# Nanobody variants against regulatory protein RecX

The target is regulatory protein RecX from Pasteurellaceae, possibly a single domain of it.

Target sequence: MSGKNWQSDRRFTENYLHYRSQKGYGLNRIKQELFQLKGISSEIVEDVLAEMDIDWFEIAHSVLRKKFPHYAQEQDFKMKQKIWRYMLSHGFQSEEFADLVGSGENEFY

Starting nanobody, numbered sequentially along the chain: QVQLVESGGGLVQAGGSLRLSCAASGFTVRDEVMYWYRQAPGKEREWVAAIFPGGGSTEYADSVKGRFTISRDNAKNTVYLQMNSLKPEDTAVYYCYVRRDDSYWGQGTQVTVSA

Folding the sequences together gives this model.
Amino acid sequence: MSGKNWQSDRRFTENYLHYRSQKGYGLNRIKQELFQLKGISSEIVEDVLAEMDIDWFEIAHSVLRKKFPHYAQEQDFKMKQKIWRYMLSHGFQSEEFADLVGSGENEFY
Amino acid sequence: QVQLVESGGGLVQAGGSLRLSCAASGFTVRDEVMYWYRQAPGKEREWVAAIFPGGGSTEYADSVKGRFTISRDNAKNTVYLQMNSLKPEDTAVYYCYVRRDDSYWGQGTQVTVSA
Repeated sequence: MSGKNWQSDRRFTENYLHYRSQKGYGLNRIKQELFQLKGISSEIVEDVLAEMDIDWFEIAHSVLRKKFPHYAQEQDFKMKQKIWRYMLSHGFQSEEFADLVGSGENEFY
Repeated sequence: QVQLVESGGGLVQAGGSLRLSCAASGFTVRDEVMYWYRQAPGKEREWVAAIFPGGGSTEYADSVKGRFTISRDNAKNTVYLQMNSLKPEDTAVYYCYVRRDDSYWGQGTQVTVSA
């Protein structure tokens, strides 16, 4: 809303991206949170992110290791679906974790 | 369980000061971004201030910059909002807020600023 505080919104966004990514949340969720918290648009988030060096793949992998330590040996389809739902609800994109888990969402086409 | 309990609200004349407290339990305030929001009658809830973990950088809504200060006491697990130079426009219910896995709100404390 306040255009004259655009630099303040960028600073908030940068700090928030760092904070939430290190807590194990993916970009999709962080964008939703920033909009809900301060009305910060996805365009501003992408502009700020372009100046940052966040490895979303590494964050997703770290979350998998911590929350689902046996994910790499998991063969139960219901458990894979649970992992997929968790990762998507925490804001990660499928590209960031699918190779590590395999098909957890039924890939219906 | 996460709980947030605000206190310190009341009636004050314009130009006066109040200090709000938010006692937190079920998590450590040092590790989270902590927020104050407010809601005036007939208006949507609006963000007022935030304090980040680490060095504790702070951010404020334009309408309160220079007048309000957010702080925390990690030993007491408590967040404060020092409100100076209060205006009738600051009249609202003030809420403490944290976003962890989910959103958690306190019950709110009423601040009323008379002209």

All structures here are computed, and every statement about binding is a prediction drawn from scoring a modeled interface, not a measurement.

Variant 1. Changing proline 53 to leucine and arginine 100 to glutamine is expected to reduce affinity sharply relative to the starting design, the first incumbent. In the incumbent, Pro53 of CDR2 rests against the target's Tyr19, and the backbone of Arg100 in CDR3 hydrogen bonds to the target's Arg20. The variant has no reliable docked model. Losing proline's rigidity may loosen CDR2, but the two effects cannot be separated.

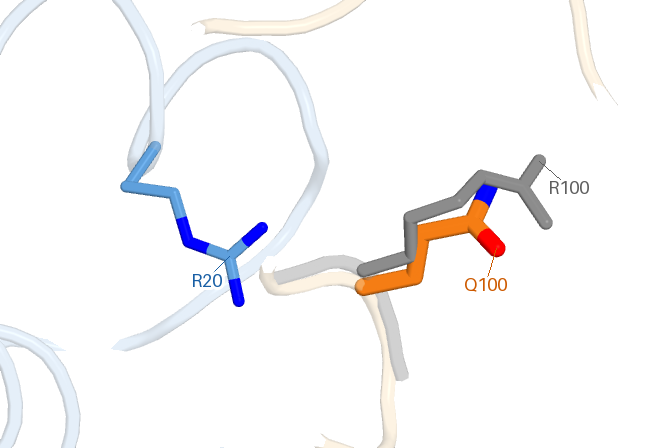
Arginine 100 to glutamine near target Arg20, with the old side chain gray, the new one orange and target residues blue. In every panel, a dashed line is a polar contact in that particular model; the description keeps to bonds found in a majority of the models.

Variant 2. With tyrosine 97 to valine and arginine 100 to tyrosine, the design scores far below the incumbent. Tyr97 in CDR3 lies against the target's Leu37, a hydrophobic contact that the shorter valine may not reach. Tyrosine at 100 could in principle keep the backbone bond to target Arg20, but the complex is too uncertain to show whether it does.

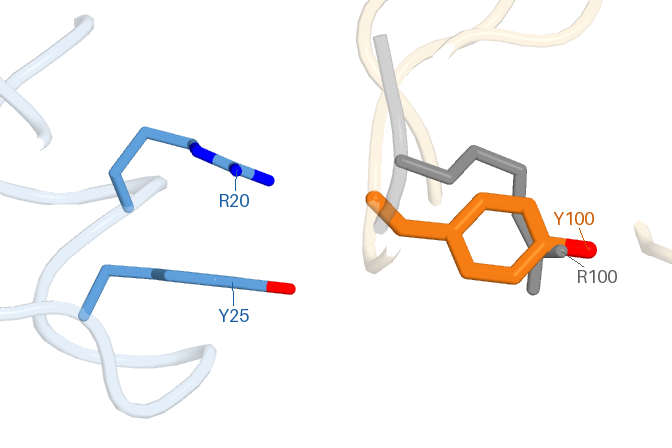
Arginine 100 to tyrosine, with target Arg20 and Tyr25.

Variant 3. Two CDR1 edits, glutamate 32 to threonine and tyrosine 35 to glutamine, give a binder predicted to be much weaker. Glu32 hydrogen bonds to the target's Tyr19 and forms a salt bridge with its Lys23, while Tyr35 covers target Phe12 and Leu37. No dependable binding mode emerges. The variant gives up both a complementary charge and an aromatic surface, and either loss could be responsible.

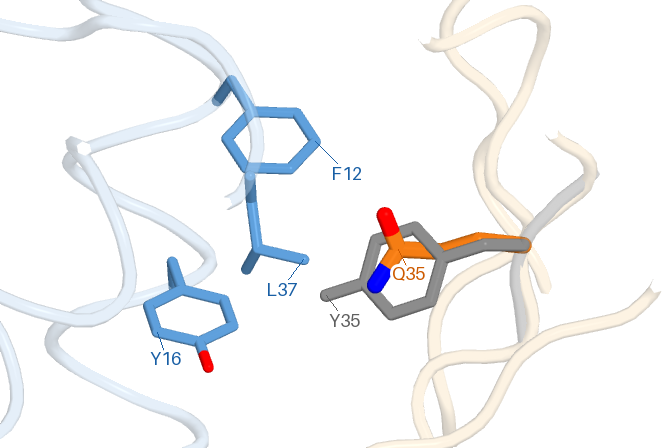
Tyrosine 35 to glutamine, laid onto the incumbent's pose, with target Phe12, Tyr16 and Leu37.

Variant 4. Aspartate 101 to glutamate leaves the score essentially level, and the incumbent stays. Asp101 in CDR3 hydrogen bonds to Tyr25, on a target loop, and makes a backbone hydrogen bond to target Arg29. The longer glutamate keeps the charge and the backbone bond but loses the link to Tyr25, which therefore appears dispensable here.

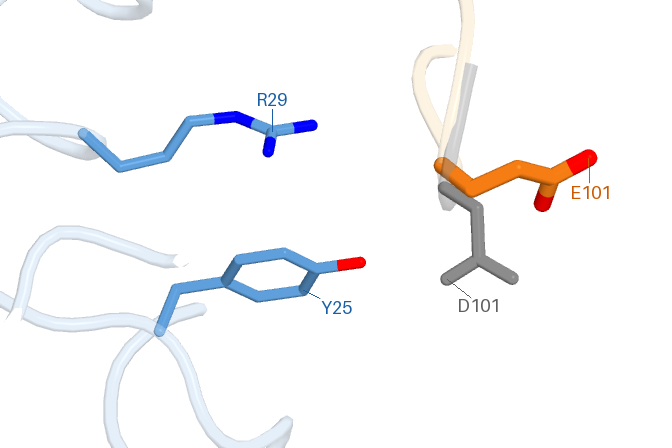
Aspartate 101 to glutamate, with target Tyr25 and Arg29.

Variant 5. The combination of tyrosine 35 to aspartate and proline 53 to glutamine is far inferior by the score. Both original residues pack against the target, Tyr35 on Phe12 and Leu37 and Pro53 on Tyr19. The variant cannot be placed with confidence. A carboxylate beside two nonpolar side chains would be costly to bury, although the proline edit may contribute as well.

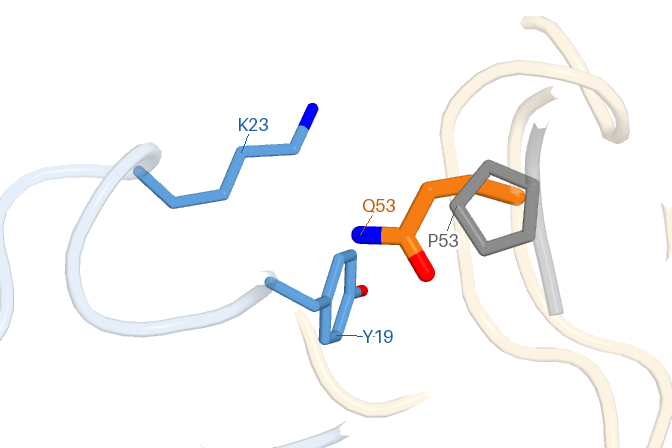
Proline 53 to glutamine, laid onto the incumbent's pose, with target Tyr19 and Lys23.

Variant 6. Arginine 100 to tyrosine, now made alone, is predicted to bind much worse. This edit is thus enough to produce a loss like that of variant 2. Arg100 bonds to target Arg20 through its backbone, so the contacts do not explain why its side chain matters. An effect on the shape of CDR3 is possible, but there is no trustworthy pose to confirm it.

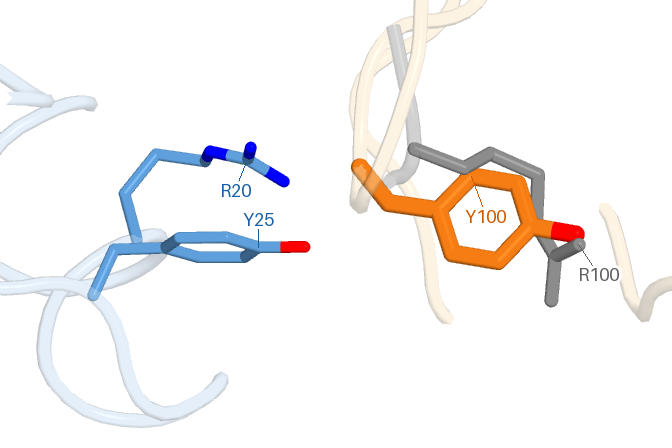
The single edit arginine 100 to tyrosine, with target Arg20 and Tyr25.

Variant 7. Pairing glutamate 32 to aspartate with proline 53 to valine is expected to reduce affinity greatly. Aspartate retains the charge that Glu32 offers the target's Lys23, while valine replaces the ring resting on target Tyr19 and frees the backbone. The docking is unresolved. All three replacements of Pro53 so far accompany large losses, which suggests a need for proline, though each comes with a second edit.

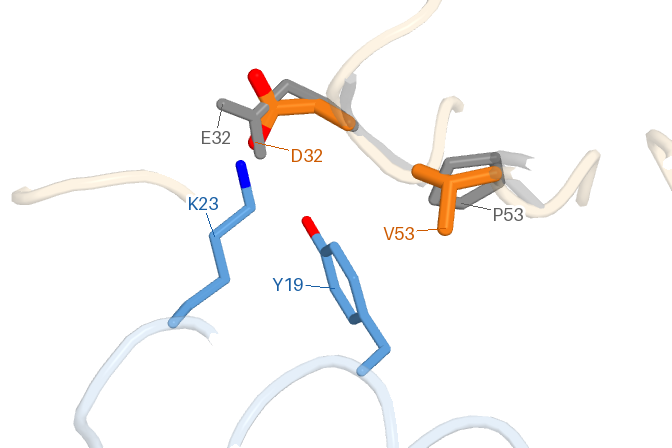
Glutamate 32 to aspartate and proline 53 to valine, laid onto the incumbent's pose, with target Tyr19 and Lys23.

Variant 8. Arginine 99 to serine together with aspartate 101 to glutamate scores far below the incumbent. Arg99 in CDR3 packs and forms a salt bridge with the target's Glu33 and hydrogen bonds to its Gln36, but also sits near the like charges of target Arg20 and Arg29. The variant yields no credible complex. Since Glu101 alone is neutral, serine is the likelier cause, perhaps because it is too small to fill the site.

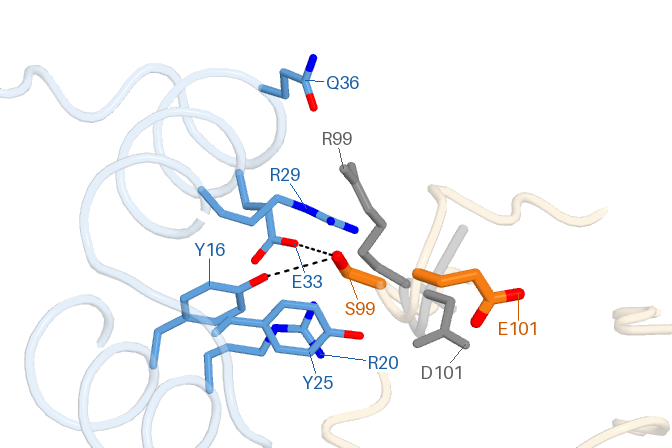
Arginine 99 to serine and aspartate 101 to glutamate, with target Tyr16, Arg20, Tyr25, Arg29, Glu33 and Gln36.

Variant 9. The edit alanine 50 to lysine is expected to make a much weaker binder. Ala50 in CDR2 only grazes the target's Phe12, which the binder's Tyr35, Trp47 and Phe52 also contact. The modeling settles on no clear arrangement with lysine. A long, charged side chain probably cannot be accommodated in this aromatic cluster.

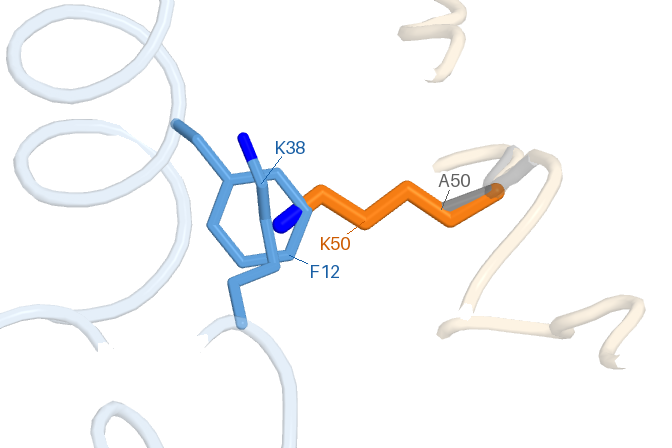
Alanine 50 to lysine, laid onto the incumbent's pose, with target Phe12 and Lys38.

Variant 10. A design carrying phenylalanine 52 to asparagine and arginine 99 to tyrosine is predicted to bind far worse. Phe52 in CDR2 spans Phe12, Asn15 and Tyr16 along a target helix, a surface that a small amide is unlikely to cover. Tyrosine at 99 puts a rigid ring where arginine pairs with target Glu33. With no reliable pose, the share of each edit is unknown.

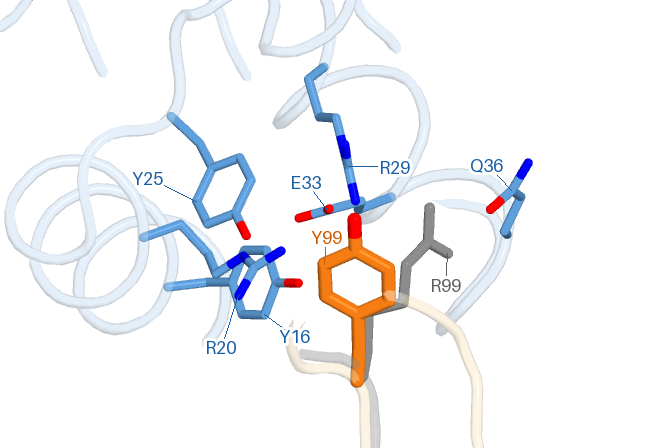
Arginine 99 to tyrosine, laid onto the incumbent's pose, with target Tyr16, Arg20, Tyr25, Arg29, Glu33 and Gln36.

Variant 11. Serine 57 to threonine scores about even with the incumbent and is not carried forward. Either residue at this CDR2 position only brushes the target's Asn15. The added methyl group apparently finds room at the edge of the interface but gains nothing there.

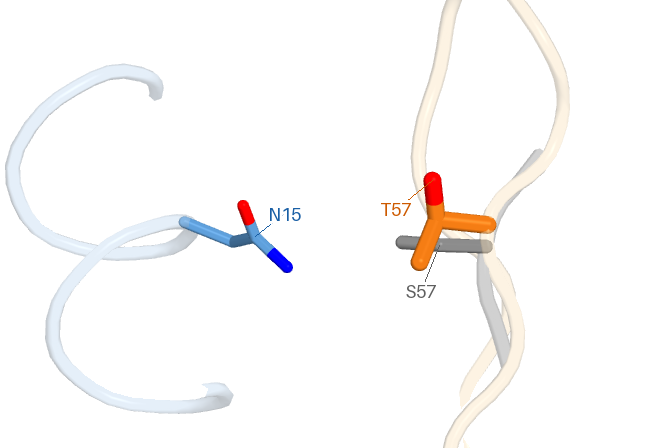
Serine 57 to threonine, with target Asn15.

Variant 12. On its own, tyrosine 97 to glutamate is markedly inferior by the score. The ring that packs against the target's Leu37 gives way to a charge, and the placement of the nanobody becomes uncertain. Leucine offers nothing to offset the cost of stripping water from a carboxylate, which plausibly compounds the loss of packing.

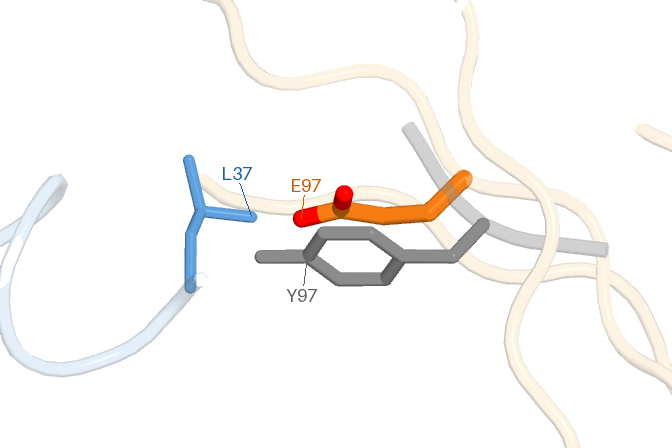
Tyrosine 97 to glutamate, with target Leu37.

Variant 13. Valine 33 to leucine and tyrosine 97 to methionine together are expected to reduce affinity severely. Val33 in CDR1 packs on the target's Tyr19 and also bonds to it through the backbone. Both replacements are hydrophobic, yet no convincing complex forms. Leucine may crowd Tyr19, or flexible methionine may be a poor substitute for the ring against target Leu37.

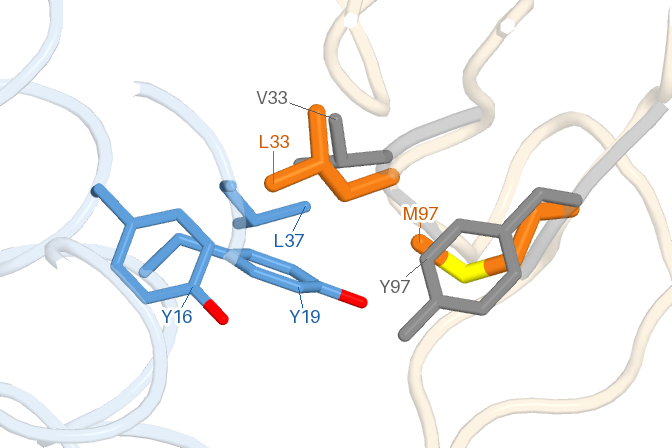
Valine 33 to leucine and tyrosine 97 to methionine, with target Tyr16, Tyr19 and Leu37.

Variant 14. Valine 33 to alanine is expected to enhance affinity greatly, and the variant becomes the incumbent. Ala33 keeps both the backbone hydrogen bond and the packing with the target's Tyr19, so the contacts alone do not account for the gain. One inference is that space is tight, and that removing two methyl groups lets CDR1 seat more comfortably against the helix.

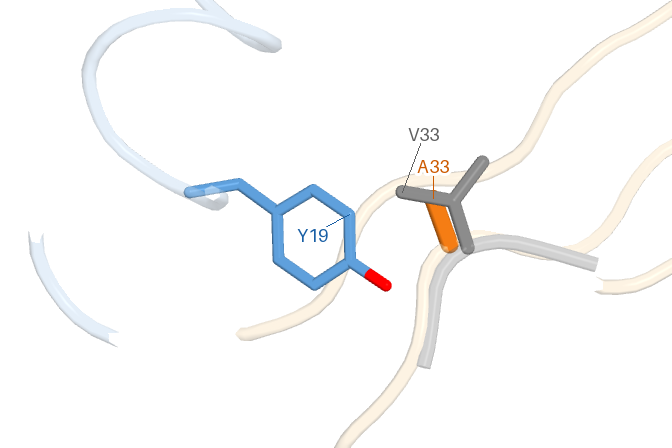
Valine 33 to alanine, with target Tyr19.

Variant 15. Made on the Ala33 background, glycine 54 to glutamate scores far below the incumbent. Gly54 has no consistent contact with the target, and the variant has no well-defined pose, so contacts offer no explanation. Glycine permits backbone angles that other residues disfavor, and CDR2 may need them just after Pro53.

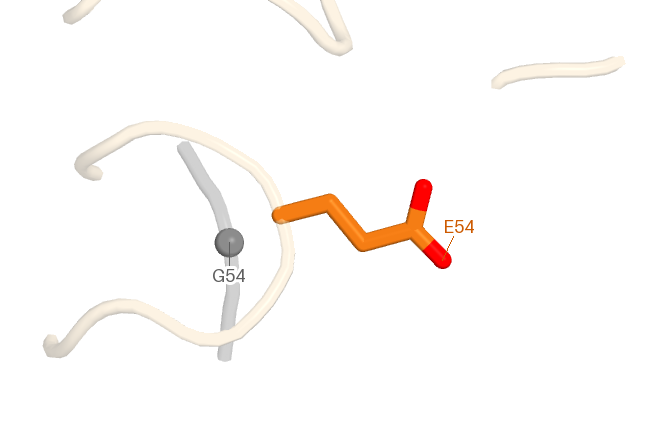
Glycine 54 to glutamate, laid onto the incumbent's pose, with no target residue close enough to be drawn.

Variant 16. With glutamate 32 to aspartate and arginine 99 to isoleucine, the design is predicted to bind better, and both edits are carried forward. Asp32 preserves the hydrogen bond to the target's Tyr19 and the salt bridge with its Lys23. In the Ala33 design, Arg99 packs on target Glu33 and bonds to Gln36, but has no salt bridge and remains near target Arg29. Ile99 gives up the hydrogen bond, removes the repulsion and packs on both Glu33 and Leu37. That exchange is a plausible source of the gain, although neither edit is tested alone.

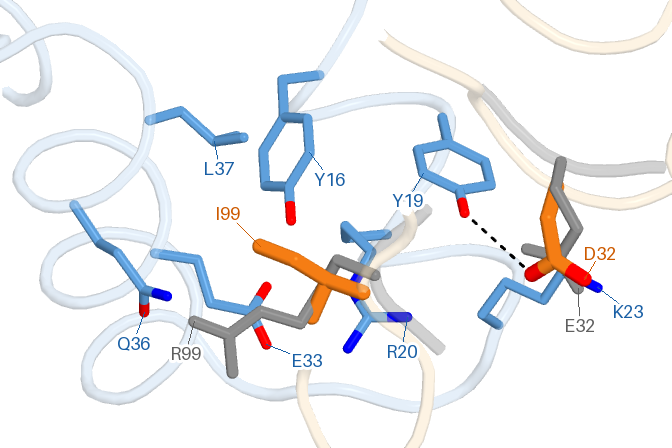
Arginine 99 to isoleucine and glutamate 32 to aspartate, with target Tyr16, Tyr19, Arg20, Lys23, Glu33, Gln36 and Leu37.

Variant 17. Introducing alanine 33 to phenylalanine and aspartate 101 to isoleucine is expected to give a far weaker binder, so the incumbent stands. Ala33 sits against the target's Tyr19, and Asp101 bonds to its Tyr25 and Arg29. The variant lacks a dependable pose. A bulky ring would suit a cramped position 33 poorly, but removing the acid near target Arg29 may also matter.

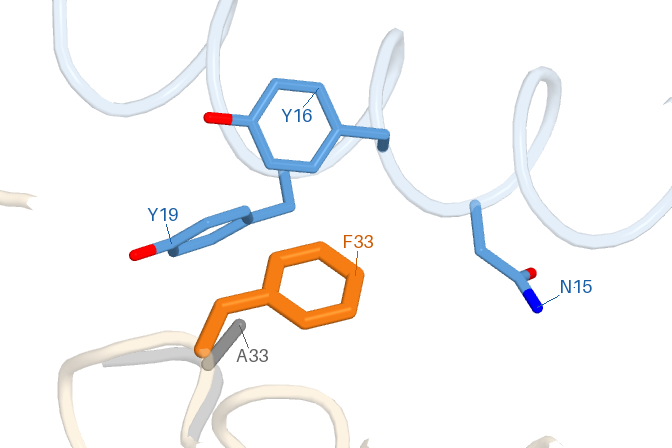
Alanine 33 to phenylalanine, laid onto the incumbent's pose, with target Asn15, Tyr16 and Tyr19.

The best design overall is variant 16, which carries Asp32, Ala33 and Ile99. It is far superior to the start by the score, and its interface is modeled with confidence.

Final sequence: QVQLVESGGGLVQAGGSLRLSCAASGFTVRDDAMYWYRQAPGKEREWVAAIFPGGGSTEYADSVKGRFTISRDNAKNTVYLQMNSLKPEDTAVYYCYVIRDDSYWGQGTQVTVSA

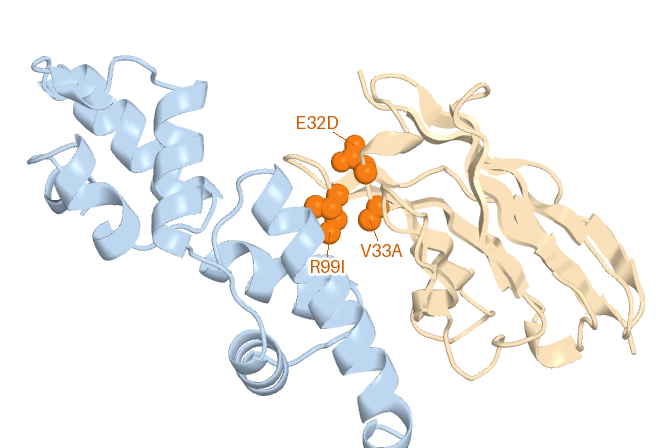
The whole final complex, with the target pale blue, the binder pale orange and side chains that differ from the start as orange spheres.

The predictions favor a binder that covers the target's helical Phe12, Tyr19 and Leu37 with closely fitted, largely nonpolar side chains. Binder Tyr35, Trp47, Ala50 and Phe52 enclose Phe12. Ala33, Phe52 and Pro53 meet Tyr19, while Tyr35, Tyr97 and Ile99 meet Leu37. The clearest gain comes from a small side chain at 33. At 99, isoleucine appears preferable to arginine, whereas serine and tyrosine appear only in much poorer variants.

Around this core, the models favor acids facing the target's basic residues, with binder Asp32 at Lys23 and Glu59 at Arg11. Binder Arg100 and Asp101 hold target Arg20 and Arg29 through backbone bonds. Conservative edits at binder positions 57 and 101 make little difference.

Single edits argue against lysine at 50, glutamate at 54 or 97, and tyrosine at 100. With less certainty, because the evidence comes from paired edits, the predictions also disfavor enlarging position 33, replacing Pro53, or trading the rings at 35 and 52 for polar side chains.